The target is 4a-hydroxytetrahydrobiopterin dehydratase from Chloroflexota.

Target sequence: MSNPVDNWEIKDNRLYRKYEFSSFMDAINFINQVAEIADAMDHHPVIKNVYNTVEFELWSHDKNAITDSDYSLADSIEGLREEKNEF

Starting nanobody, numbered sequentially along the chain: QVQLQESGGGLVQAGGSLRLSCAASGTGFYFLRMGWYRQAPGKEREFVAAIKRGGSTDYADSVKGRFTISRDNAKNTVYLQMNSLKPEDTAVYYCAVRALNLRSGESEAYWGQGTQVTVSS

Every structure and effect described here is a computed prediction, and none has been confirmed by experiment.

Problem: What happens with Y30->L, in the nanobody's CDR1?

Solution: The swap is predicted to be harmful. Y30 hydrogen-bonds to the target's E36 and rests against E36, I37 and L80. With leucine there, the mutant cannot be placed reliably on the target, so it has no contacts to compare. Leucine is hydrophobic but lacks both the broad ring and the hydroxyl, and this partly oily, partly charged patch may want both. The starting sequence remains the working design.

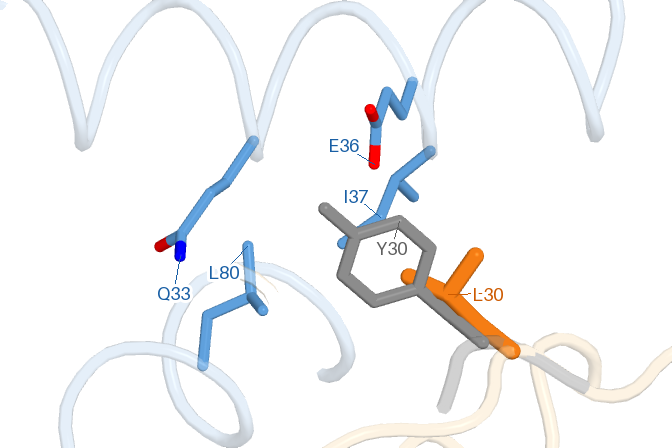
Y30->L beside the target's Q33, E36, I37 and L80, with the old side chain in gray, the new one in orange and target residues in blue. In every panel, a dashed line is a polar contact in that particular model; the discussion ignores those that don't recur across predictions.

Problem: How does the design respond to A109->S in CDR3?

Solution: This one is predicted to be helpful. Alanine and serine both lie against F87, the final residue of the target sequence, and serine adds a hydroxyl with little extra bulk. Elsewhere, the binder's R98 loses its hydrogen bond to the backbone of the target's E86, so the contacts do not explain the gain. The mutant becomes the working design.

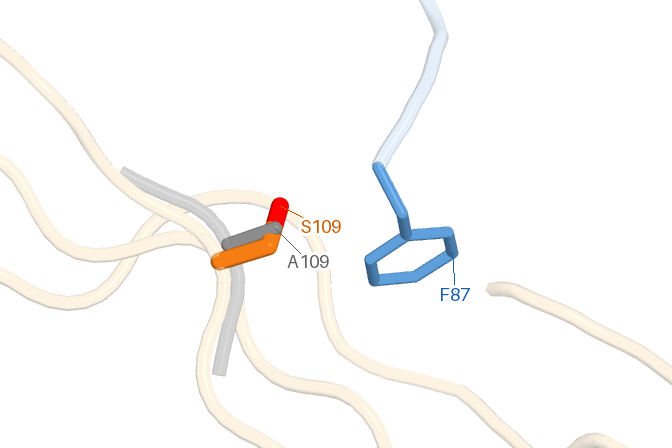
A109->S next to the target's F87.

Problem: What does N101->R, also in CDR3, do?

Solution: The prediction is that it helps. N101 only grazes the target's S76, and the arginine makes no lasting contact with the target at all. The changes are next door: the binder's R103 settles against the target's S72 and takes up a backbone hydrogen bond to S76, while L102 gives up its own.

The benefit may therefore be indirect, coming from a shift in how the loop lies along the helix. Extra positive charge might also suit an acidic target, though no salt bridge from R101 supports that idea. R101 joins S109 in the working design.

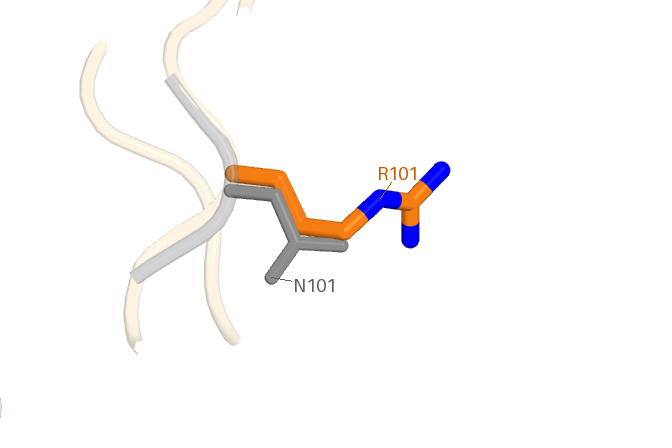
Close-up of N101->R, with no target residue near enough to be drawn.

Problem: What comes of putting an aromatic ring in CDR3 with S104->Y?

Solution: The mutant is predicted to be harmed by it. Serine just brushes the target's D75, and tyrosine does no more despite its size. The binder's R103 gains a contact with the target's M41, yet the design still fares worse. The contacts show no clear cause, although a large ring with nothing to lie against would have little to offer. The working design keeps S104.

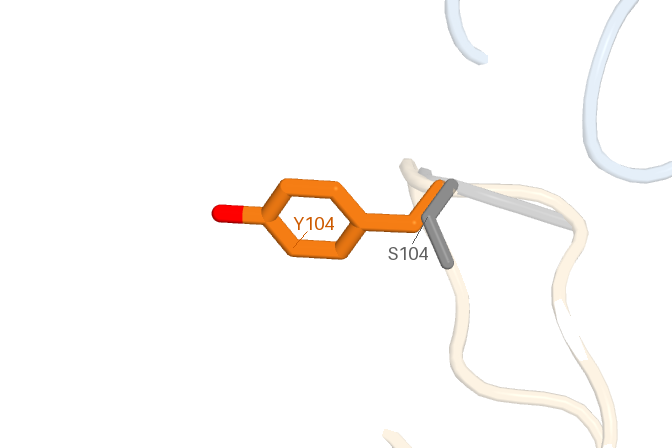
Close-up of S104->Y, where no target residue lies close enough to appear.

Problem: How does L102->T, in the middle of CDR3, fare?

Solution: It is predicted to be very harmful. L102 lies against the target's I37 and M41, a hydrophobic pair well matched to leucine. The shorter, more polar threonine loses both and instead makes a backbone hydrogen bond to S76. The binder's R103 loses its hold on S72 and S76, undoing the arrangement that arrived with R101.

New contacts from the binder's Y30 to L80 and from L100 to S76 do not make up the difference. Leaving the hydrophobic pair uncovered is a likely cost, and L102 stays.

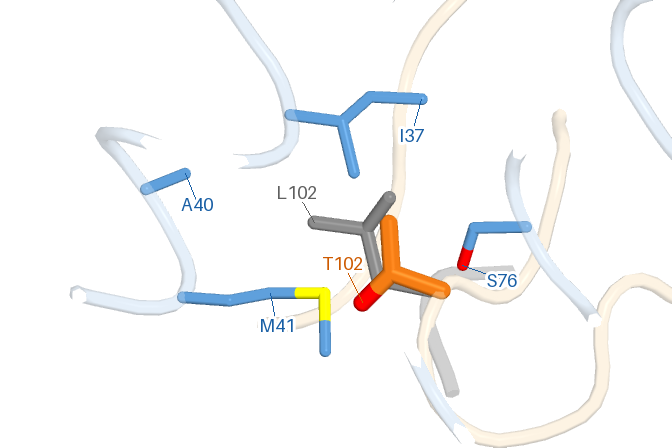
L102->T with the target's I37, A40, M41 and S76.

Problem: Back in CDR1, what is the effect of Y30->I?

Solution: The predicted effect is strongly harmful. In the working design, Y30 spreads across the target's Q33, E36 and I37 and hydrogen-bonds to E36. Isoleucine manages only a faint touch on I37. Other contacts shift too: the binder's R33 and K52 engage the target's E83, and the backbone hydrogen bond to S76 passes from R103 back to L102, with R103 also leaving S72.

Both aliphatic replacements do worse than tyrosine, which suggests that hydrophobicity alone is not enough here. Reach, a flat ring and a hydroxyl probably work together, though these swaps cannot separate them. Y30 is retained.

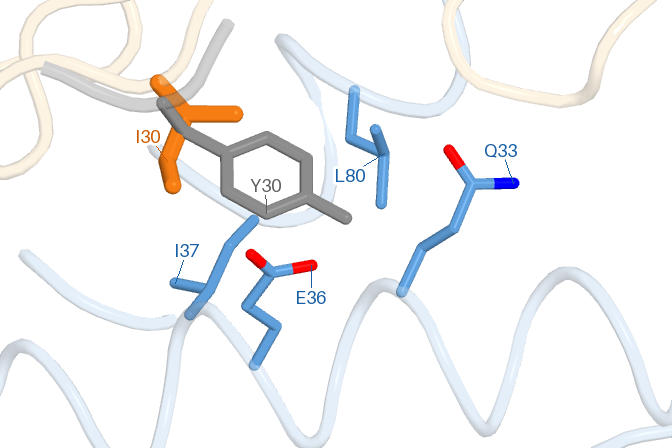
Y30->I beside the target's Q33, E36, I37 and L80.

Problem: What if CDR3 carries L102->H?

Solution: Here the prediction is severe harm. Leucine's contacts with the target's I37 and M41 give way to a complex too uncertain to interpret. Histidine is larger than threonine, but its ring is flat and polar. Taken together, the two swaps suggest that this spot wants a nonpolar side chain of about leucine's reach. The working design is unchanged.

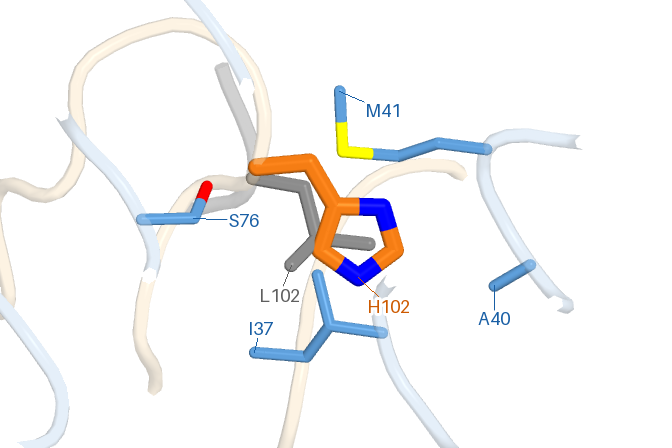
L102->H near the target's I37, A40, M41 and S76.

Problem: Moving to CDR2, what does A50->K do?

Solution: The swap is predicted to be highly harmful. A50 sits against the target's F87, as do the binder's Y37, A96 and S109. The lysine mutant has no dependable position on the target. A plausible reading is that alanine's small methyl group leaves room for the phenyl ring, whereas a long, charged chain crowds it. Position 50 remains alanine.

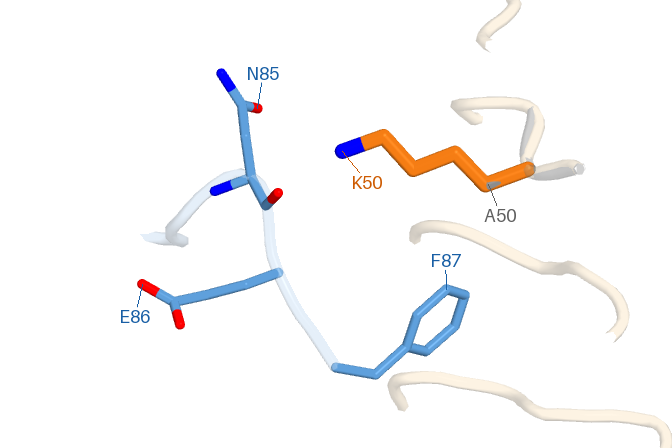
A50->K, with the mutant laid onto the earlier design's pose, beside the target's N85, E86 and F87.

Problem: What follows from L100->S in CDR3?

Solution: A large, harmful effect is predicted. L100 covers the target's G79 and L80. Glycine has no side chain, so it leaves an open stretch of helix where a leucine can lie close and meet its hydrophobic neighbor. The serine mutant yields no trustworthy arrangement of the complex, perhaps because serine is too short and polar to cover that surface. The working design holds on to L100.

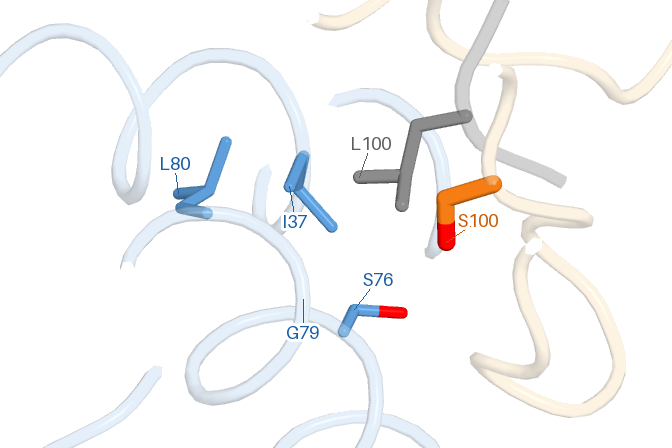
L100->S with the target's I37, S76, G79 and L80.

Problem: How does the interface take L32->N in CDR1?

Solution: This swap is predicted to be harmless, leaving the design about where it was. L32 leans on the target's E83. Asparagine keeps that contact and adds hydrogen bonds to Q33 and E83. Nearby, the binder's Y30 gains a hydrogen bond to Q33 and a contact with L80, and R53 rests against E36.

Why does the richer network bring no clear gain? Polar groups give up bonds to water when they pair at an interface, so the exchange may be roughly even. The working design continues with L32.

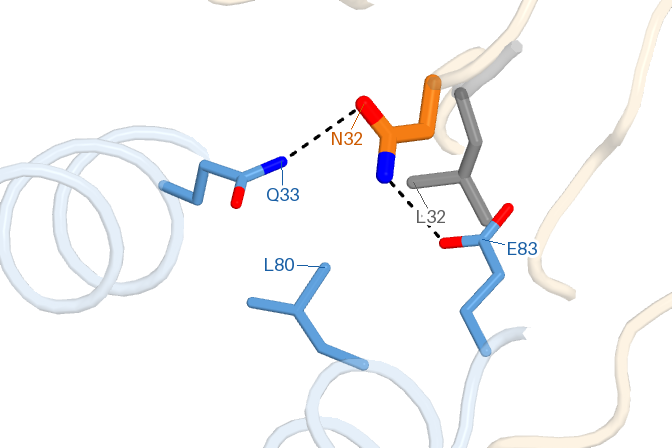
L32->N among the target's Q33, L80 and E83.

Problem: What happens when S109->Y is made in CDR3?

Solution: It comes out as very harmful in the prediction. Tyrosine touches the target's F87, just as serine does. However, the binder's L32 loses its contact with E83 and K52 loses a hydrogen bond to N85, while Y30 gains a contact with L80. Two aromatic rings can pair well, but here the added bulk may push the target's tail out of position. S109 stays.

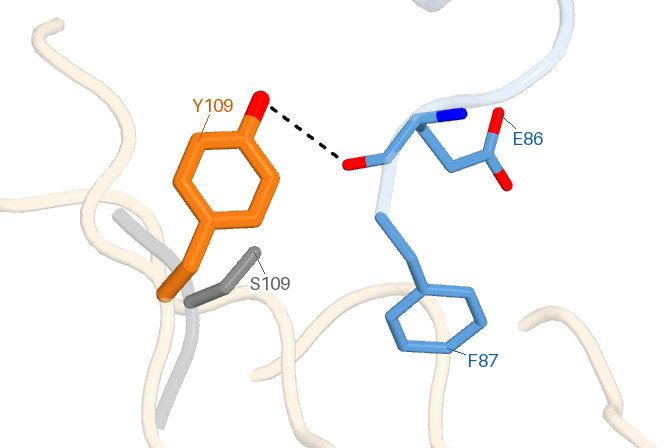
S109->Y beside the target's E86 and F87.

Problem: What is the result of R33->L in CDR1?

Solution: The swap is predicted to be very helpful. In the working design, the binder's R33 lies against the target's N85 and F87. Leucine keeps both contacts, adds E86 and makes a backbone hydrogen bond to N85. The binder's K52 loses its own hydrogen bond to N85.

Leucine's side chain cannot form hydrogen bonds, so the new bond comes from its main chain. A compact hydrophobic residue probably lets the target's tail settle closer and gives F87 a better neighbor than a long, charged arginine. The working design now carries L33, R101 and S109.

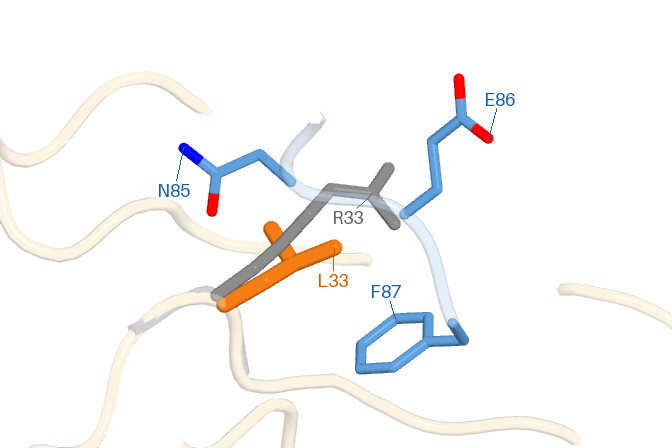
R33->L against the target's N85, E86 and F87.

Problem: With L33 in place, how does S109->Y behave?

Solution: Once again it is predicted to be strongly harmful. Either residue contacts the target's F87, but with tyrosine the binder's L33 loses its backbone hydrogen bond to N85. The target's E83 also loses a salt bridge with R98 and a hydrogen bond with S107, and R98 bonds to the backbone of E82 instead.

On both backgrounds, tyrosine disturbs contacts with E83 and N85. Since alanine and serine both do better, position 109 appears to need a small residue. The working design keeps serine.

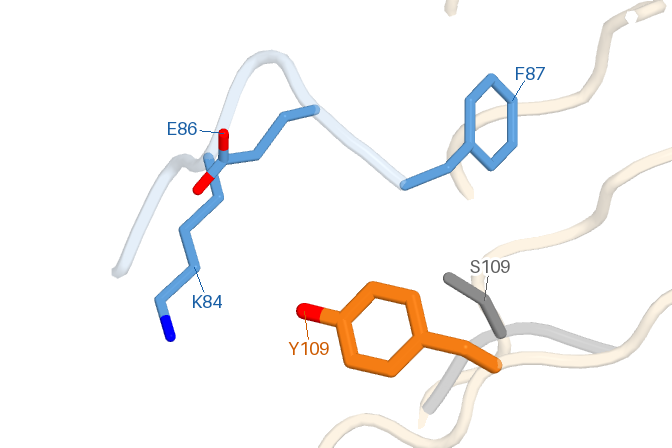
S109->Y with the target's K84, E86 and F87.

Problem: What does G35->W, at the end of CDR1, bring?

Solution: The mutant is predicted to suffer great harm. G35 is only just in touch with the target's F87, and tryptophan finds no stable contact with the target. F87 loses the binder's Y37 and meets K52 and D58 instead. The L33 backbone hydrogen bond to N85 disappears, as does Y30's contact with Q33.

This looks like displacement: glycine may provide the space that F87 occupies, and tryptophan fills it. A residue with almost no contact can still matter for the room it leaves. G35 is kept.

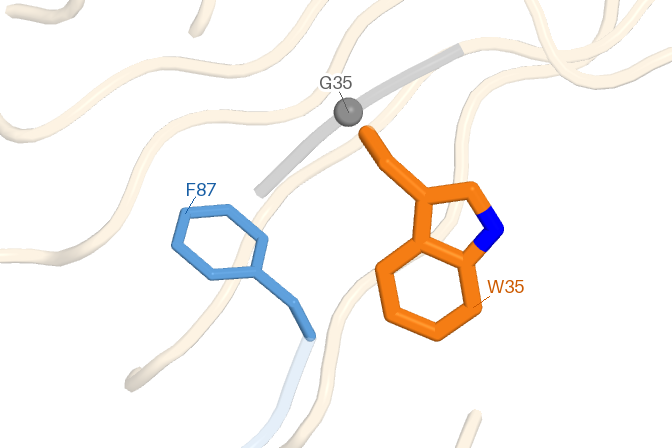
G35->W next to the target's F87.

Problem: How does L100->I, a change of isomer in CDR3, turn out?

Solution: It is predicted to be harmful. Leucine covers the target's G79 and L80, whereas isoleucine contacts S76 instead. The binder's K52 moves from N85 to E83, where it hydrogen-bonds to the backbone, and R103 gains a backbone hydrogen bond to S72. Meanwhile L33 loses its bond to N85, and Y30 leaves Q33.

Isoleucine branches closer to the main chain, which may keep it from lying where leucine does. It costs less than serine did in the earlier design, suggesting that hydrophobic bulk helps but shape counts too. L100 remains.

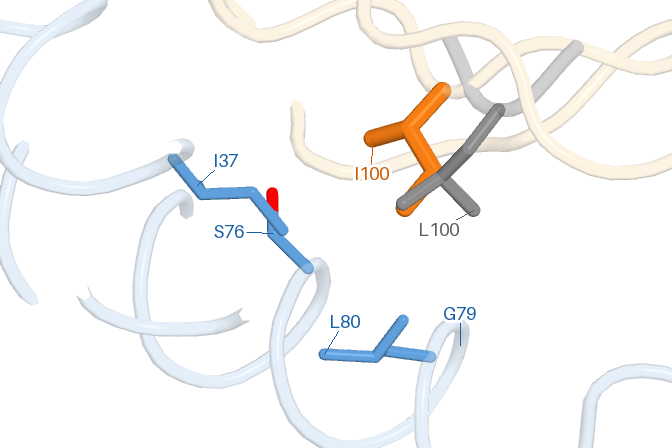
L100->I with the target's I37, S76, G79 and L80.

Problem: What does adding a methyl group with G105->A do in CDR3?

Solution: The predicted harm is large. G105 skims the target's D75, S76 and G79, and alanine makes firmer contact with D75 alone. The binder's R98 and S107 lose their salt bridge and hydrogen bond to E83, and L33 loses its backbone hydrogen bond to N85, although K52 gains a bond to that residue.

Glycine allows close approaches and backbone angles that other residues disfavor, so even a methyl group may reshape the loop. The working design keeps G105.

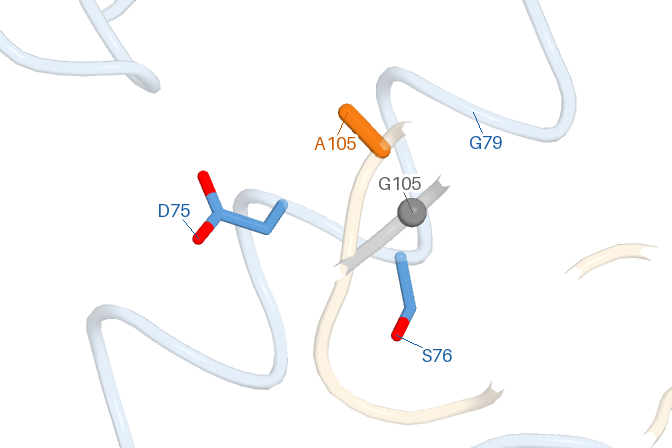
G105->A beside the target's D75, S76 and G79.

The best design overall combines A109->S, N101->R and R33->L. It is predicted to be far better than the start, and its interface is modelled with confidence.

Final sequence: QVQLQESGGGLVQAGGSLRLSCAASGTGFYFLLMGWYRQAPGKEREFVAAIKRGGSTDYADSVKGRFTISRDNAKNTVYLQMNSLKPEDTAVYYCAVRALRLRSGESESYWGQGTQVTVSS

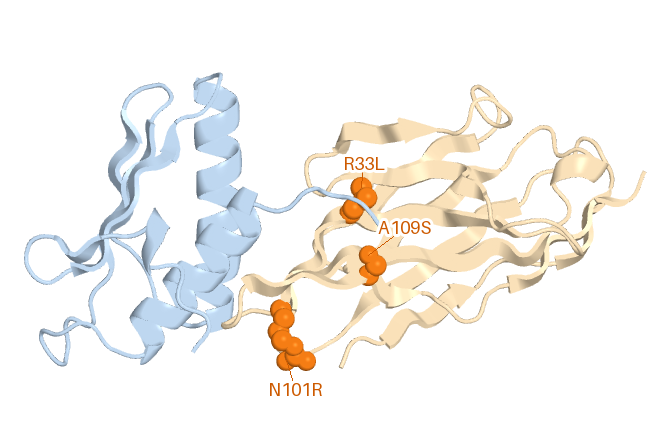
The final complex, with the target in pale blue, the binder in pale orange and the side chains that differ from the start as orange spheres.

So what does this target want from a binder? At its tail, the predictions favor a roomy, mostly nonpolar seat for F87, formed by the binder's L33, Y37, A50, A96 and S109. Leucine at 33 gives the largest gain, and positions 35, 50 and 109 do best when small.

Along the target's helices, they favor tyrosine at binder position 30 for Q33, E36, I37 and L80, leucine at 100 for G79 and L80, and leucine at 102 for I37 and M41. Polar contacts complete the modelled interface: the binder's R53 pairs with E36, R98 and S107 hold E83, and R103 meets S72 and S76. Arginine at 101 and glycine at 105 are preferred, possibly for their effect on the loop, while position 32 accepts leucine or asparagine.

The predictions argue against large side chains at 35, 50 and 109, polar replacements for the CDR3 leucines, isoleucine at 100, an aliphatic stand-in for Y30, and added bulk at 104 or 105.